Editing a nanobody against a clan AA aspartic protease

A surface that mixes greasy side chains, exposed backbone and acidic groups makes competing demands on a binder. Its nonpolar parts need close packing, while its polar groups need new partners for the water they lose. This was the problem posed by a site, formed mostly of loops, on a clan AA aspartic protease from a Myxococcales bacterium. All structures and outcomes described here came from computation, and none was measured.

Target sequence, possibly a single domain of the protein: MKRFATSFDPDGELIVVEGRIAGPRGSSGGRLVLDTGAAMTTITPELAELLGYSAREGLRRTRVHTALGSEEGYLLEVAELMALGTVLQRFRVHVFDLGYDDIDGLVGLSFLRRLNYEIRSAEYRVLVEPVARATA

Starting nanobody: QVQLVESGGGLVQAGGSLRLSCAASGYTSRLYAMGWYRQAPGKERELVAGITMRSGSPYYADSVKGRFTISRDNAKNTVYLQMNSLKPEDTAVYYCAATLNLSLSTIYWGQGTQVTVSS

Here is the predicted structure of the unmutated complex.
């Protein structure tokens, strides 16, 4: 049985995977944190702008509440998001500043619920079963 | 692994001003936001002001808007709270607080600095 597998840094505090996001100006690779504690998949404003999106193209404005206040963002439908061996078309993401160097986004439950996955902590790997239809 | 050191508290007359400082050290490349909570005796700790370190977006509790200003100096990983037009009800222990990126609900705390506003 063939499963998608990707390794993560055994010394890292976060599980970072590579993804690819597409928009009006093409596609870009991105470093994405696997975050089962996040409801929404998120990308940074910088990545959204690189791909040709802006808040004007968002579905609605949003406000992210934090322990130290709030920050404005927006809900956006990206043309394509690929991560963990899976490609989703016309996928909704949150856009807001994550404040993390070298991280372009989070893969949250909105994406992960489309997958069966295992985090193999002792092997420093994520295993994902292929979805029979890769687009939703 | 983030350490926070506050300074600037003290005793001041109503209508006066104080400036609090909080310097962060340790793994500061992961700072998302810094700010201030306060706790008066017998009350719950409440958020006063916060600022995101990269974008500089400030937040203020309604009770301090127009009187308090939060600012940052990213070169020093330091935030400041300028407190003007102080009132006796501003009397509290003020705690510096920080959150790391991706751990937005986890708060690192300073030791606190007393602010006392006499009438």
């Amino acid at each position: 049985m063939k499963r998608f597998a990707t390794s993560f840094d055994p010394d890292g505090e976060l599980i970072v995977v590579e993804g690819r996001i597409a928009g009006p100006r093409g596609s870009s690779g991105g470093r994405l944190v696997l975050d089962t504690g996040a409801a929404m998949t998120t990308i940074t404003p910088e990545l959204a702008e690189l791909l040709g999106y802006s808040a004007r193209e968002g579905l609605r404005r949003t406000r992210v509440h934090t322990a130290l206040g709030s920050e404005e963002g927006y809900l956006l439908e990206v043309a394509e998001l690929m991560a963990l061996g899976t490609v989703l078309q016309r996928f909704r993401v949150h856009v807001f500043d994550l404040g993390y160097d070298d991280i372009d986004g989070l893969v949250g439950l909105s994406f992960l619920r489309r997958l069966n996955y295992e985090i193999r902590s002792a092997e420093y790997r994520v295993l994902v079963e292929p979805v029979a239809r890769a687009t939703a | 692994q983030v350490q926070l050191v506050e300074s600037g508290g003290g005793l001041v007359q109503a209508g006066g001003s104080l400036r609090l400082s909080c310097a962060a050290s340790g793994y500061t490349s992961r700072l998302y936001a810094m700010g201030w909570y306060r706790q008066a005796p017998g009350k719950e700790r409440e958020l006063v002001a916060g600022i995101t370190m990269r974008s500089g977006s400030p937040y203020y509790a309604d009770s301090v808007k127009g009187r308090f200003t939060i600012s940052r100096d990213n070169a020093k990983n330091t935030v400041y709270l300028q407190m003007n037009s102080l009132k006796p009800e501003d009397t509290a222990v003020y705690y510096c607080a920080a959150t790391l990126n991706l751990s937005l609900s986890t708060i690192y705390w300073g030791q606190g600095t007393q602010v006392t506003v006499s009438s």

Residues are numbered sequentially along each chain, without an antibody numbering scheme. Each variant was made from and compared with the template, meaning the best design up to that point.

In the starting model, the binder's A33, Y37, L47 and T99 gathered around the target's L68. The binder's L102 and L104 met a hydrophobic patch that included the target's L14, F96 and L106, and the binder's R30 formed a salt bridge with the target's E13.

1. When Y32L/L104M was introduced, the predicted complex was weaker. In CDR1, Y32 had hydrogen-bonded to the target's E71 and packed against its L98 and G99. In CDR3, L104 had rested on the target's T66 and F96. The variant could not be placed reliably, so its contacts were unknown. Leucine cannot replace tyrosine's hydrogen bond, and methionine is more flexible than leucine, so either edit may have contributed. The template was kept.

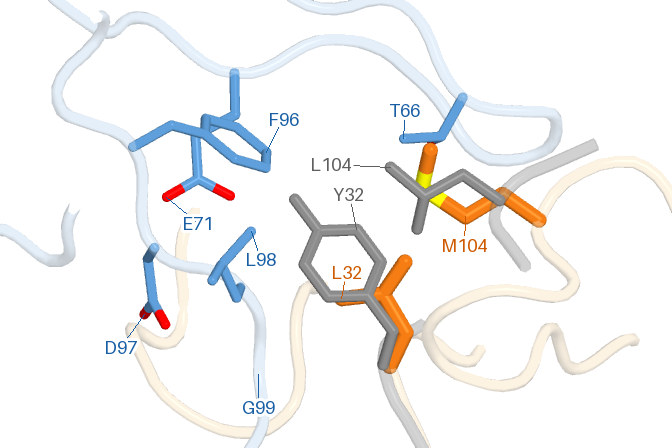
Y32L/L104M near the target's T66, E71, F96 and L98, with old side chains in gray, new ones in orange and target residues in blue. These views use one predicted model apiece and draw its polar contacts as dashes; some don't hold up in repeat predictions, and the text doesn't count them.

2. With G50M/I107L, the modelled complex seemed much more loosely bound. G50 in CDR2 had only grazed the target's L68, while I107 in CDR3 had packed on the target's A67. No dependable binding geometry emerged. Methionine may have needed room that glycine had left for the target's loop, although the altered branching at 107 could also have mattered. Neither edit was retained.

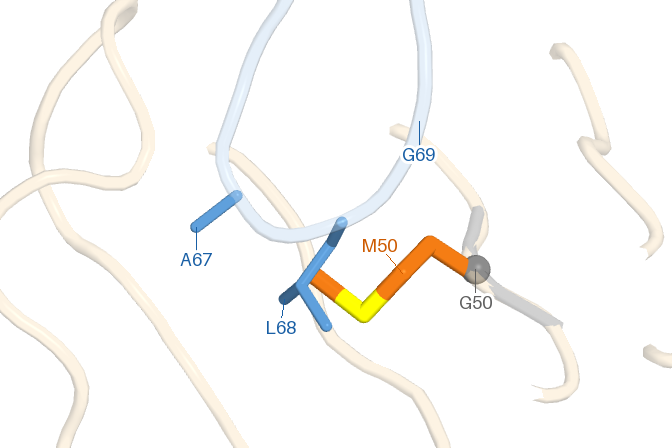
G50M near the target's A67, L68 and G69, with the variant laid onto the template's pose.

3. Consider Y59F, which was predicted to leave binding about the same. This CDR2 residue packed against the target's G69 both as tyrosine and as phenylalanine. Since the two differ only by a hydroxyl group, that group apparently added little here. With nothing gained, the template kept its tyrosine.

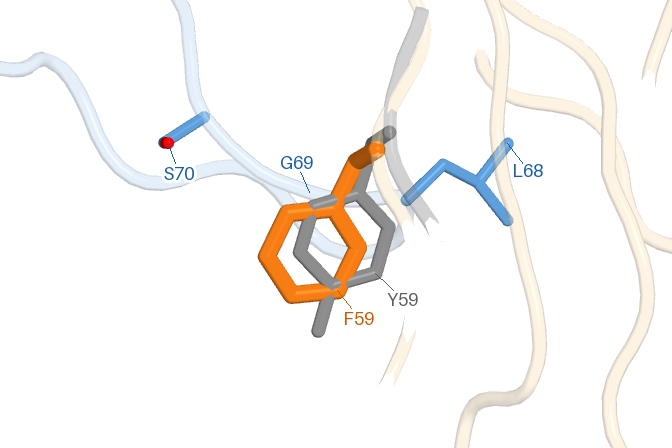
Y59F beside the target's L68, G69 and S70.

4. When A97F was introduced, the computed complex was far weaker. A97, at the base of CDR3, had made only glancing contact with the target's L68, and the variant had no trustworthy pose. The ring probably demanded more space than was available, either against the target or within the nanobody. A light contact need not mean that a cavity is waiting to be filled. Alanine stayed.

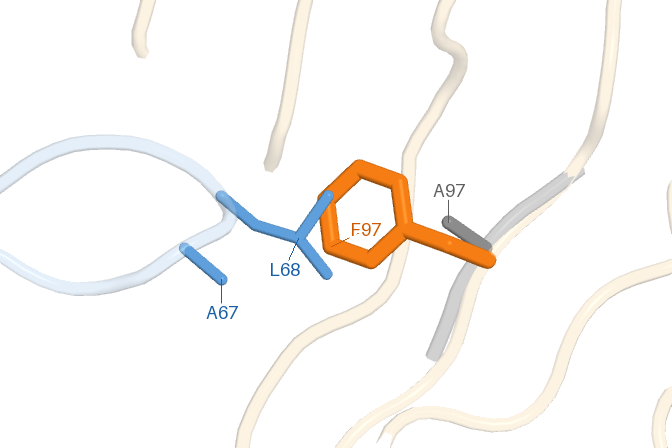
A97F near the target's A67 and L68, with the variant superimposed on the template's pose.

5. With A98P/L102Y, both in CDR3, the complex seemed much looser in the prediction. A98 had just brushed the target's L68, whereas L102 had packed among the target's L14, Y100 and L106. The variant's placement was too uncertain to read. Proline removes a backbone hydrogen-bond donor and may have distorted the loop, while tyrosine may have been too large or polar for leucine's niche. The two effects could not be separated, and both edits were dropped.

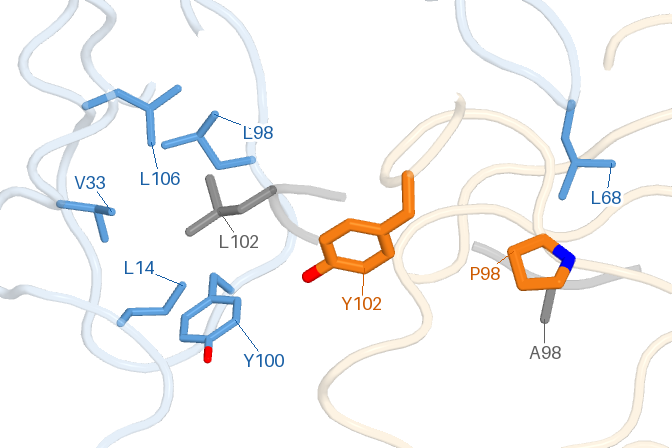
A98P/L102Y with the target's L14, L68, Y100 and L106, the variant laid onto the template's pose.

6. Consider R54I/I107Y, which was expected to worsen binding greatly. R54 in CDR2 had packed on the target's G99 and hydrogen-bonded to the backbone of its Y100, and I107 had lain against the target's A67. The model found no convincing arrangement for the variant. An isoleucine side chain cannot make that hydrogen bond, and tyrosine might have crowded the target's A67, but neither edit was tested alone. The template was unchanged.

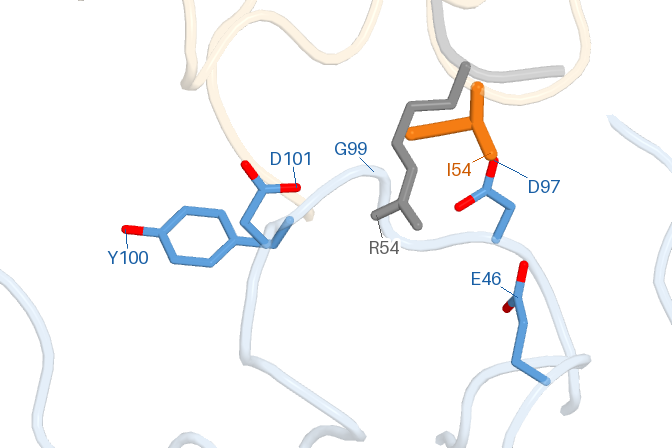
R54I near the target's G99, Y100 and D101, with the variant overlaid on the template's pose.

7. When R54D was introduced, predicted binding was hardly different. Arginine's contacts with the target's G99 and Y100 disappeared, and the aspartate sat near the like charge of the target's D101. The pose shifted as well. The binder's Y37 moved its packing from the target's L68 to A67 and gained a hydrogen bond to the backbone of G69, while the binder's T99 met the target's T66. The binder's R30 lost its salt bridge to the target's E13, and Y59 left the target's G69. Gains and losses may have cancelled, which suggested that arginine was dispensable at 54. The edit was not carried forward.

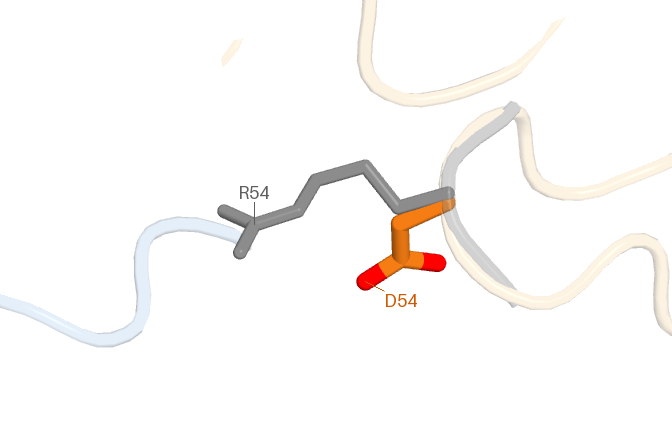
R54D with the template laid onto the variant's pose and no target residue close enough to draw.

8. With L31F, the modelled complex seemed more loosely bound. L31 in CDR1 had skimmed the target's G99, but phenylalanine found no lasting contact. The binder's R30 switched its salt bridge from the target's E13 to D101, the backbone of the binder's L100 gained a hydrogen bond to the target's Y100, and the binder's L102 lost its packing on the target's L14. The larger ring may have disturbed neighboring contacts while adding none of its own. Leucine was kept.

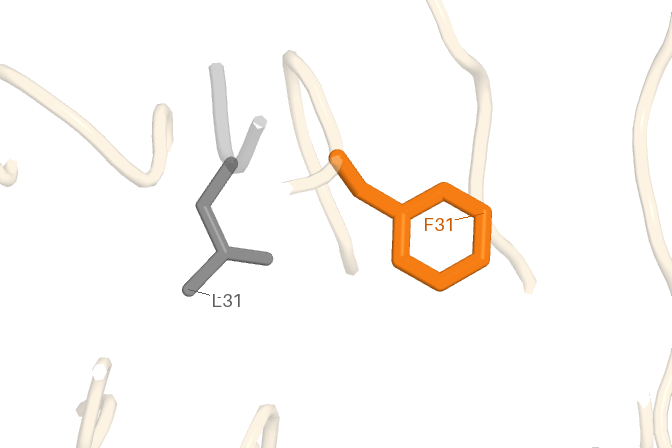
L31F, with no target residue near enough to be shown.

9. Consider A98V, which left computed binding essentially unchanged. Valine, like alanine, lay at the very edge of contact with the target's L68. This CDR3 position evidently tolerated a little more bulk, but the added carbons found no further packing. The template remained as it was.

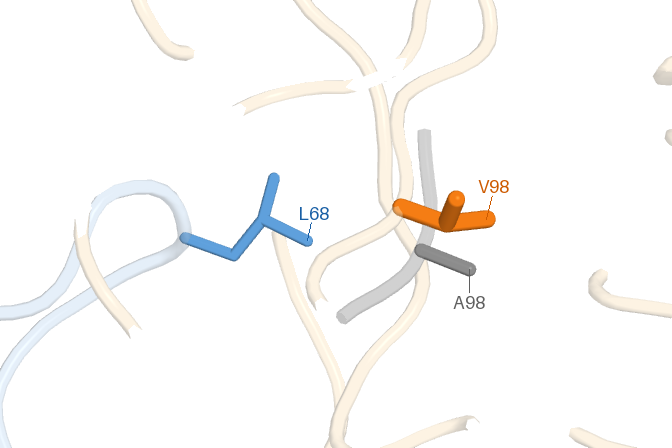
A98V beside the target's L68.

10. When L31D/R54K was introduced, the predicted complex was weaker. L31 had been in slight contact with the target's G99, and R54 had engaged the target's G99 and Y100. No reliable pose showed what replaced these contacts. Lysine preserved the positive charge at 54, whereas aspartate brought a negative charge toward an already acidic part of the target. That made L31D a plausible but unproven cause, and the pair was discarded.

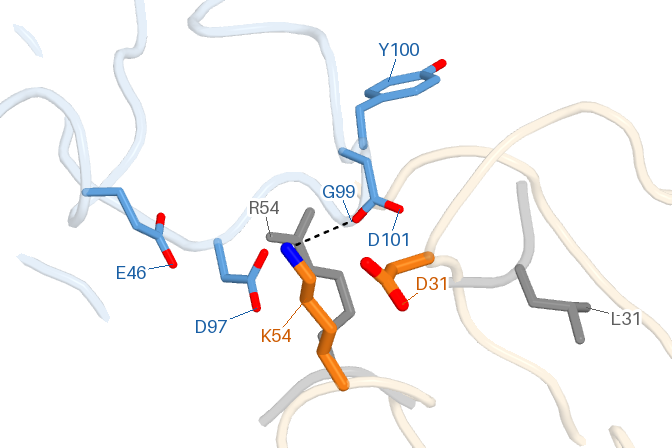
L31D/R54K with the target's D97, G99, Y100 and D101.

11. With Y32N/Y59M, the complex seemed far more loosely bound in the model. Y32 had linked the target's E71 with its L98 and G99, and Y59 had covered the target's G69. Both rings were removed, and the variant's position on the target was uncertain. Asparagine can form hydrogen bonds but lacks tyrosine's reach and broad face. Together with variant 1, this hinted that Y32 mattered, although a second edit clouded each case. Both tyrosines stayed.

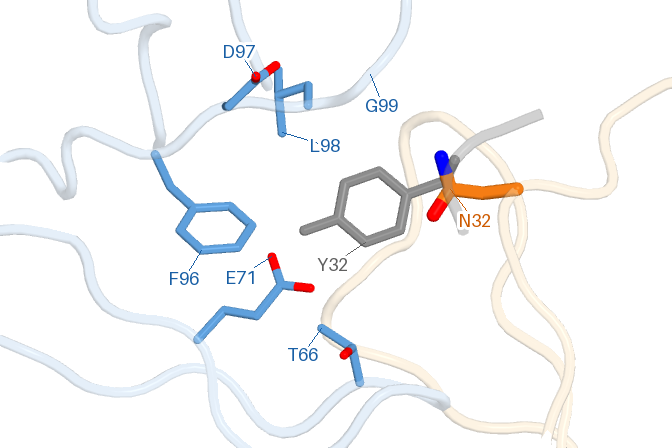
Y32N near the target's T66, E71, F96, L98 and G99.

12. Consider R54K/S105G, which was predicted to improve binding. Lysine gave up arginine's contacts with the target's G99 and Y100 and instead packed and formed a salt bridge with the target's D101. In CDR3, S105 had made no stable contact, while glycine lightly touched the target's V64 and H65. The pose shifted, bringing the binder's S29 into a hydrogen bond with the target's E13, R30 onto the target's L14 and Y37 onto the target's A67. R30 lost its salt bridge to the target's E13, and Y37 and Y59 left the target's L68 and G69, respectively. Charge pairing and glycine's backbone freedom could each have helped. R54K had also appeared in variant 10, so it was no guarantee of a gain. This variant became the template.

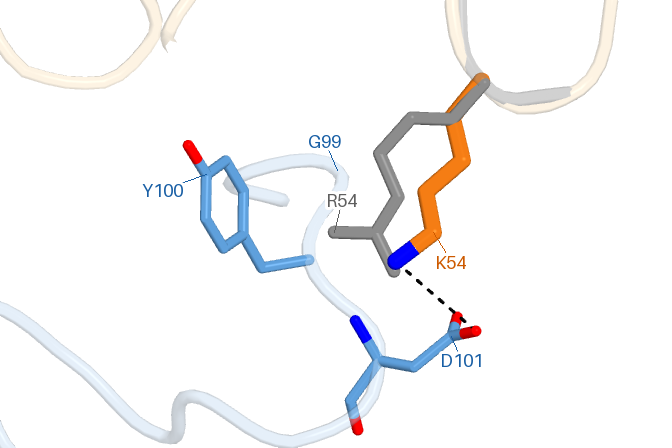
R54K near the target's G99, Y100 and D101, with the previous template laid onto the variant's pose.

13. When M53Q/N101S was introduced, the computed complex was tighter. M53 in CDR2 had lacked a steady partner, whereas glutamine packed on the target's Y100. In CDR3, N101 had packed on and hydrogen-bonded to that same tyrosine, but serine bonded to the backbone of the target's L98 instead. The binder's R30 gained packing on the target's Y100 and a salt bridge with its D102, and the backbone of the binder's L31 hydrogen-bonded to the target's Y100. The edits may have let that tyrosine settle against CDR1, though their separate shares were unknown. Both entered the template.

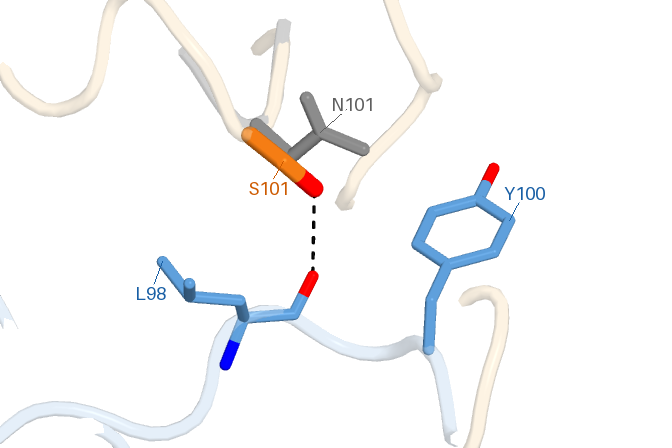
N101S beside the target's L98 and Y100.

14. With S101L, the modelled complex seemed more tightly bound. Serine's hydrogen bond to the backbone of the target's L98 gave way to leucine packing against the target's L98 and Y100. The binder's R30 also gained packing on the target's E13, while the binder's T52 lost contact with the target's L68. Because this edit came alone, the gain could be assigned to it. Covering these largely nonpolar side chains was probably worth more than serine's hydrogen bond. Leucine joined the template.

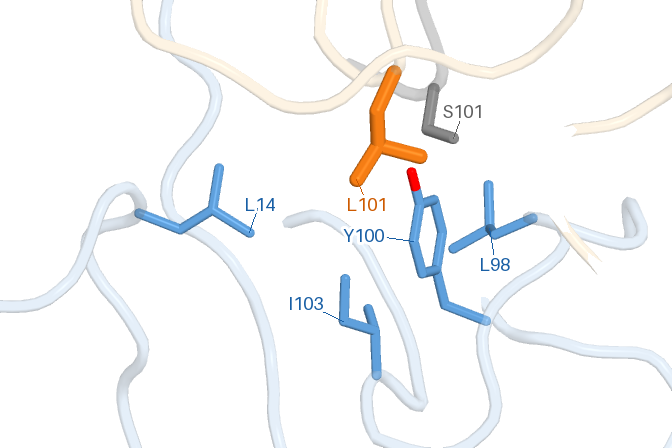
S101L among the target's L14, L98, Y100 and I103.

15. Consider G35M/L104I, which was predicted to worsen binding sharply. G35 in CDR1 had barely reached the target's A67, and L104 had packed on the target's F96. The variant could not be positioned with confidence. Methionine may have crowded the target's loop, or isoleucine's branch near the backbone may have spoiled the fit against F96. Neither edit was kept.

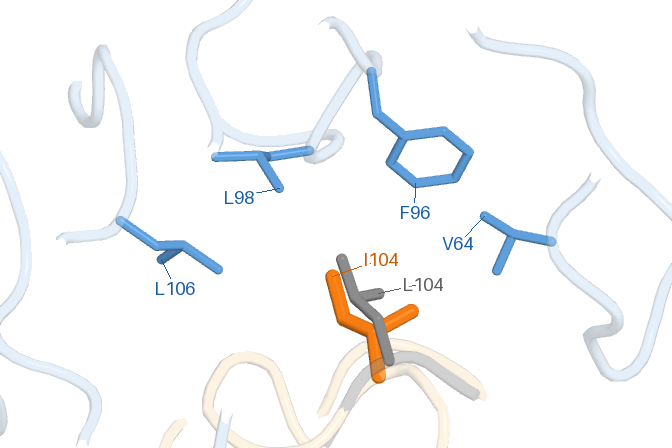
L104I near the target's V64, F96, L98 and L106.

The best design overall was variant 14, which carried M53Q/R54K/N101L/S105G relative to the start. It was predicted to bind far better than the starting nanobody, and its interface was modelled with confidence.

Final nanobody: QVQLVESGGGLVQAGGSLRLSCAASGYTSRLYAMGWYRQAPGKERELVAGITQKSGSPYYADSVKGRFTISRDNAKNTVYLQMNSLKPEDTAVYYCAATLLLSLGTIYWGQGTQVTVSS

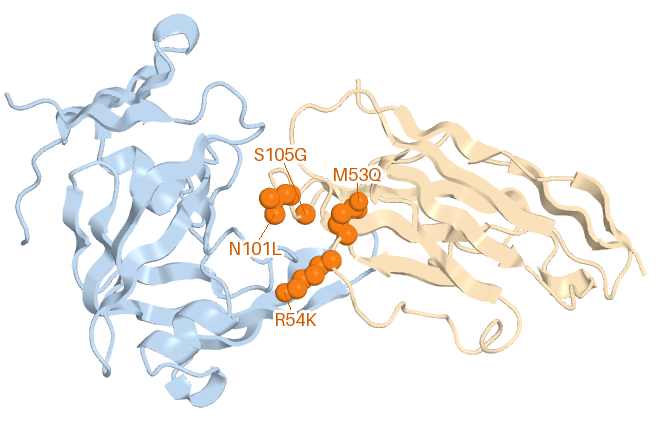
The final complex, with the target in pale blue, the binder in pale orange and side chains that differ from the start as orange spheres.

The predictions favored a binder that cradled the target's loop from T66 to G69. In the final model, the binder's A33, L47, A97, T99 and I107 supplied close packing there, while Y37 and T99 hydrogen-bonded to the target's backbone. Small residues looked safest at binder positions 35, 50 and 97. Every variant that enlarged one of them fared much worse in the predictions, though only A97F was tested alone.

The neighboring hydrophobic surface appeared to suit leucines, with the binder's L101 on the target's L98 and Y100, L102 on its L14, V33 and D35, and L104 on its F96. The evidence was most direct at 101, where leucine was preferred to serine. The binder's Y32 offered both a ring for the target's T66, F96 and L98 and a hydroxyl for its E71.

At the acidic edge, the favored design paired the binder's R30 with the target's E13 and D102. The binder's K54 ended up packing on the target's G99 and Y100 without its earlier salt bridge, so a need for positive charge there was not established. The predictions argued against phenylalanine at binder positions 31 and 97 and, less directly, against aspartate at 31, proline at 98, or replacing Y32, L102, L104 or I107.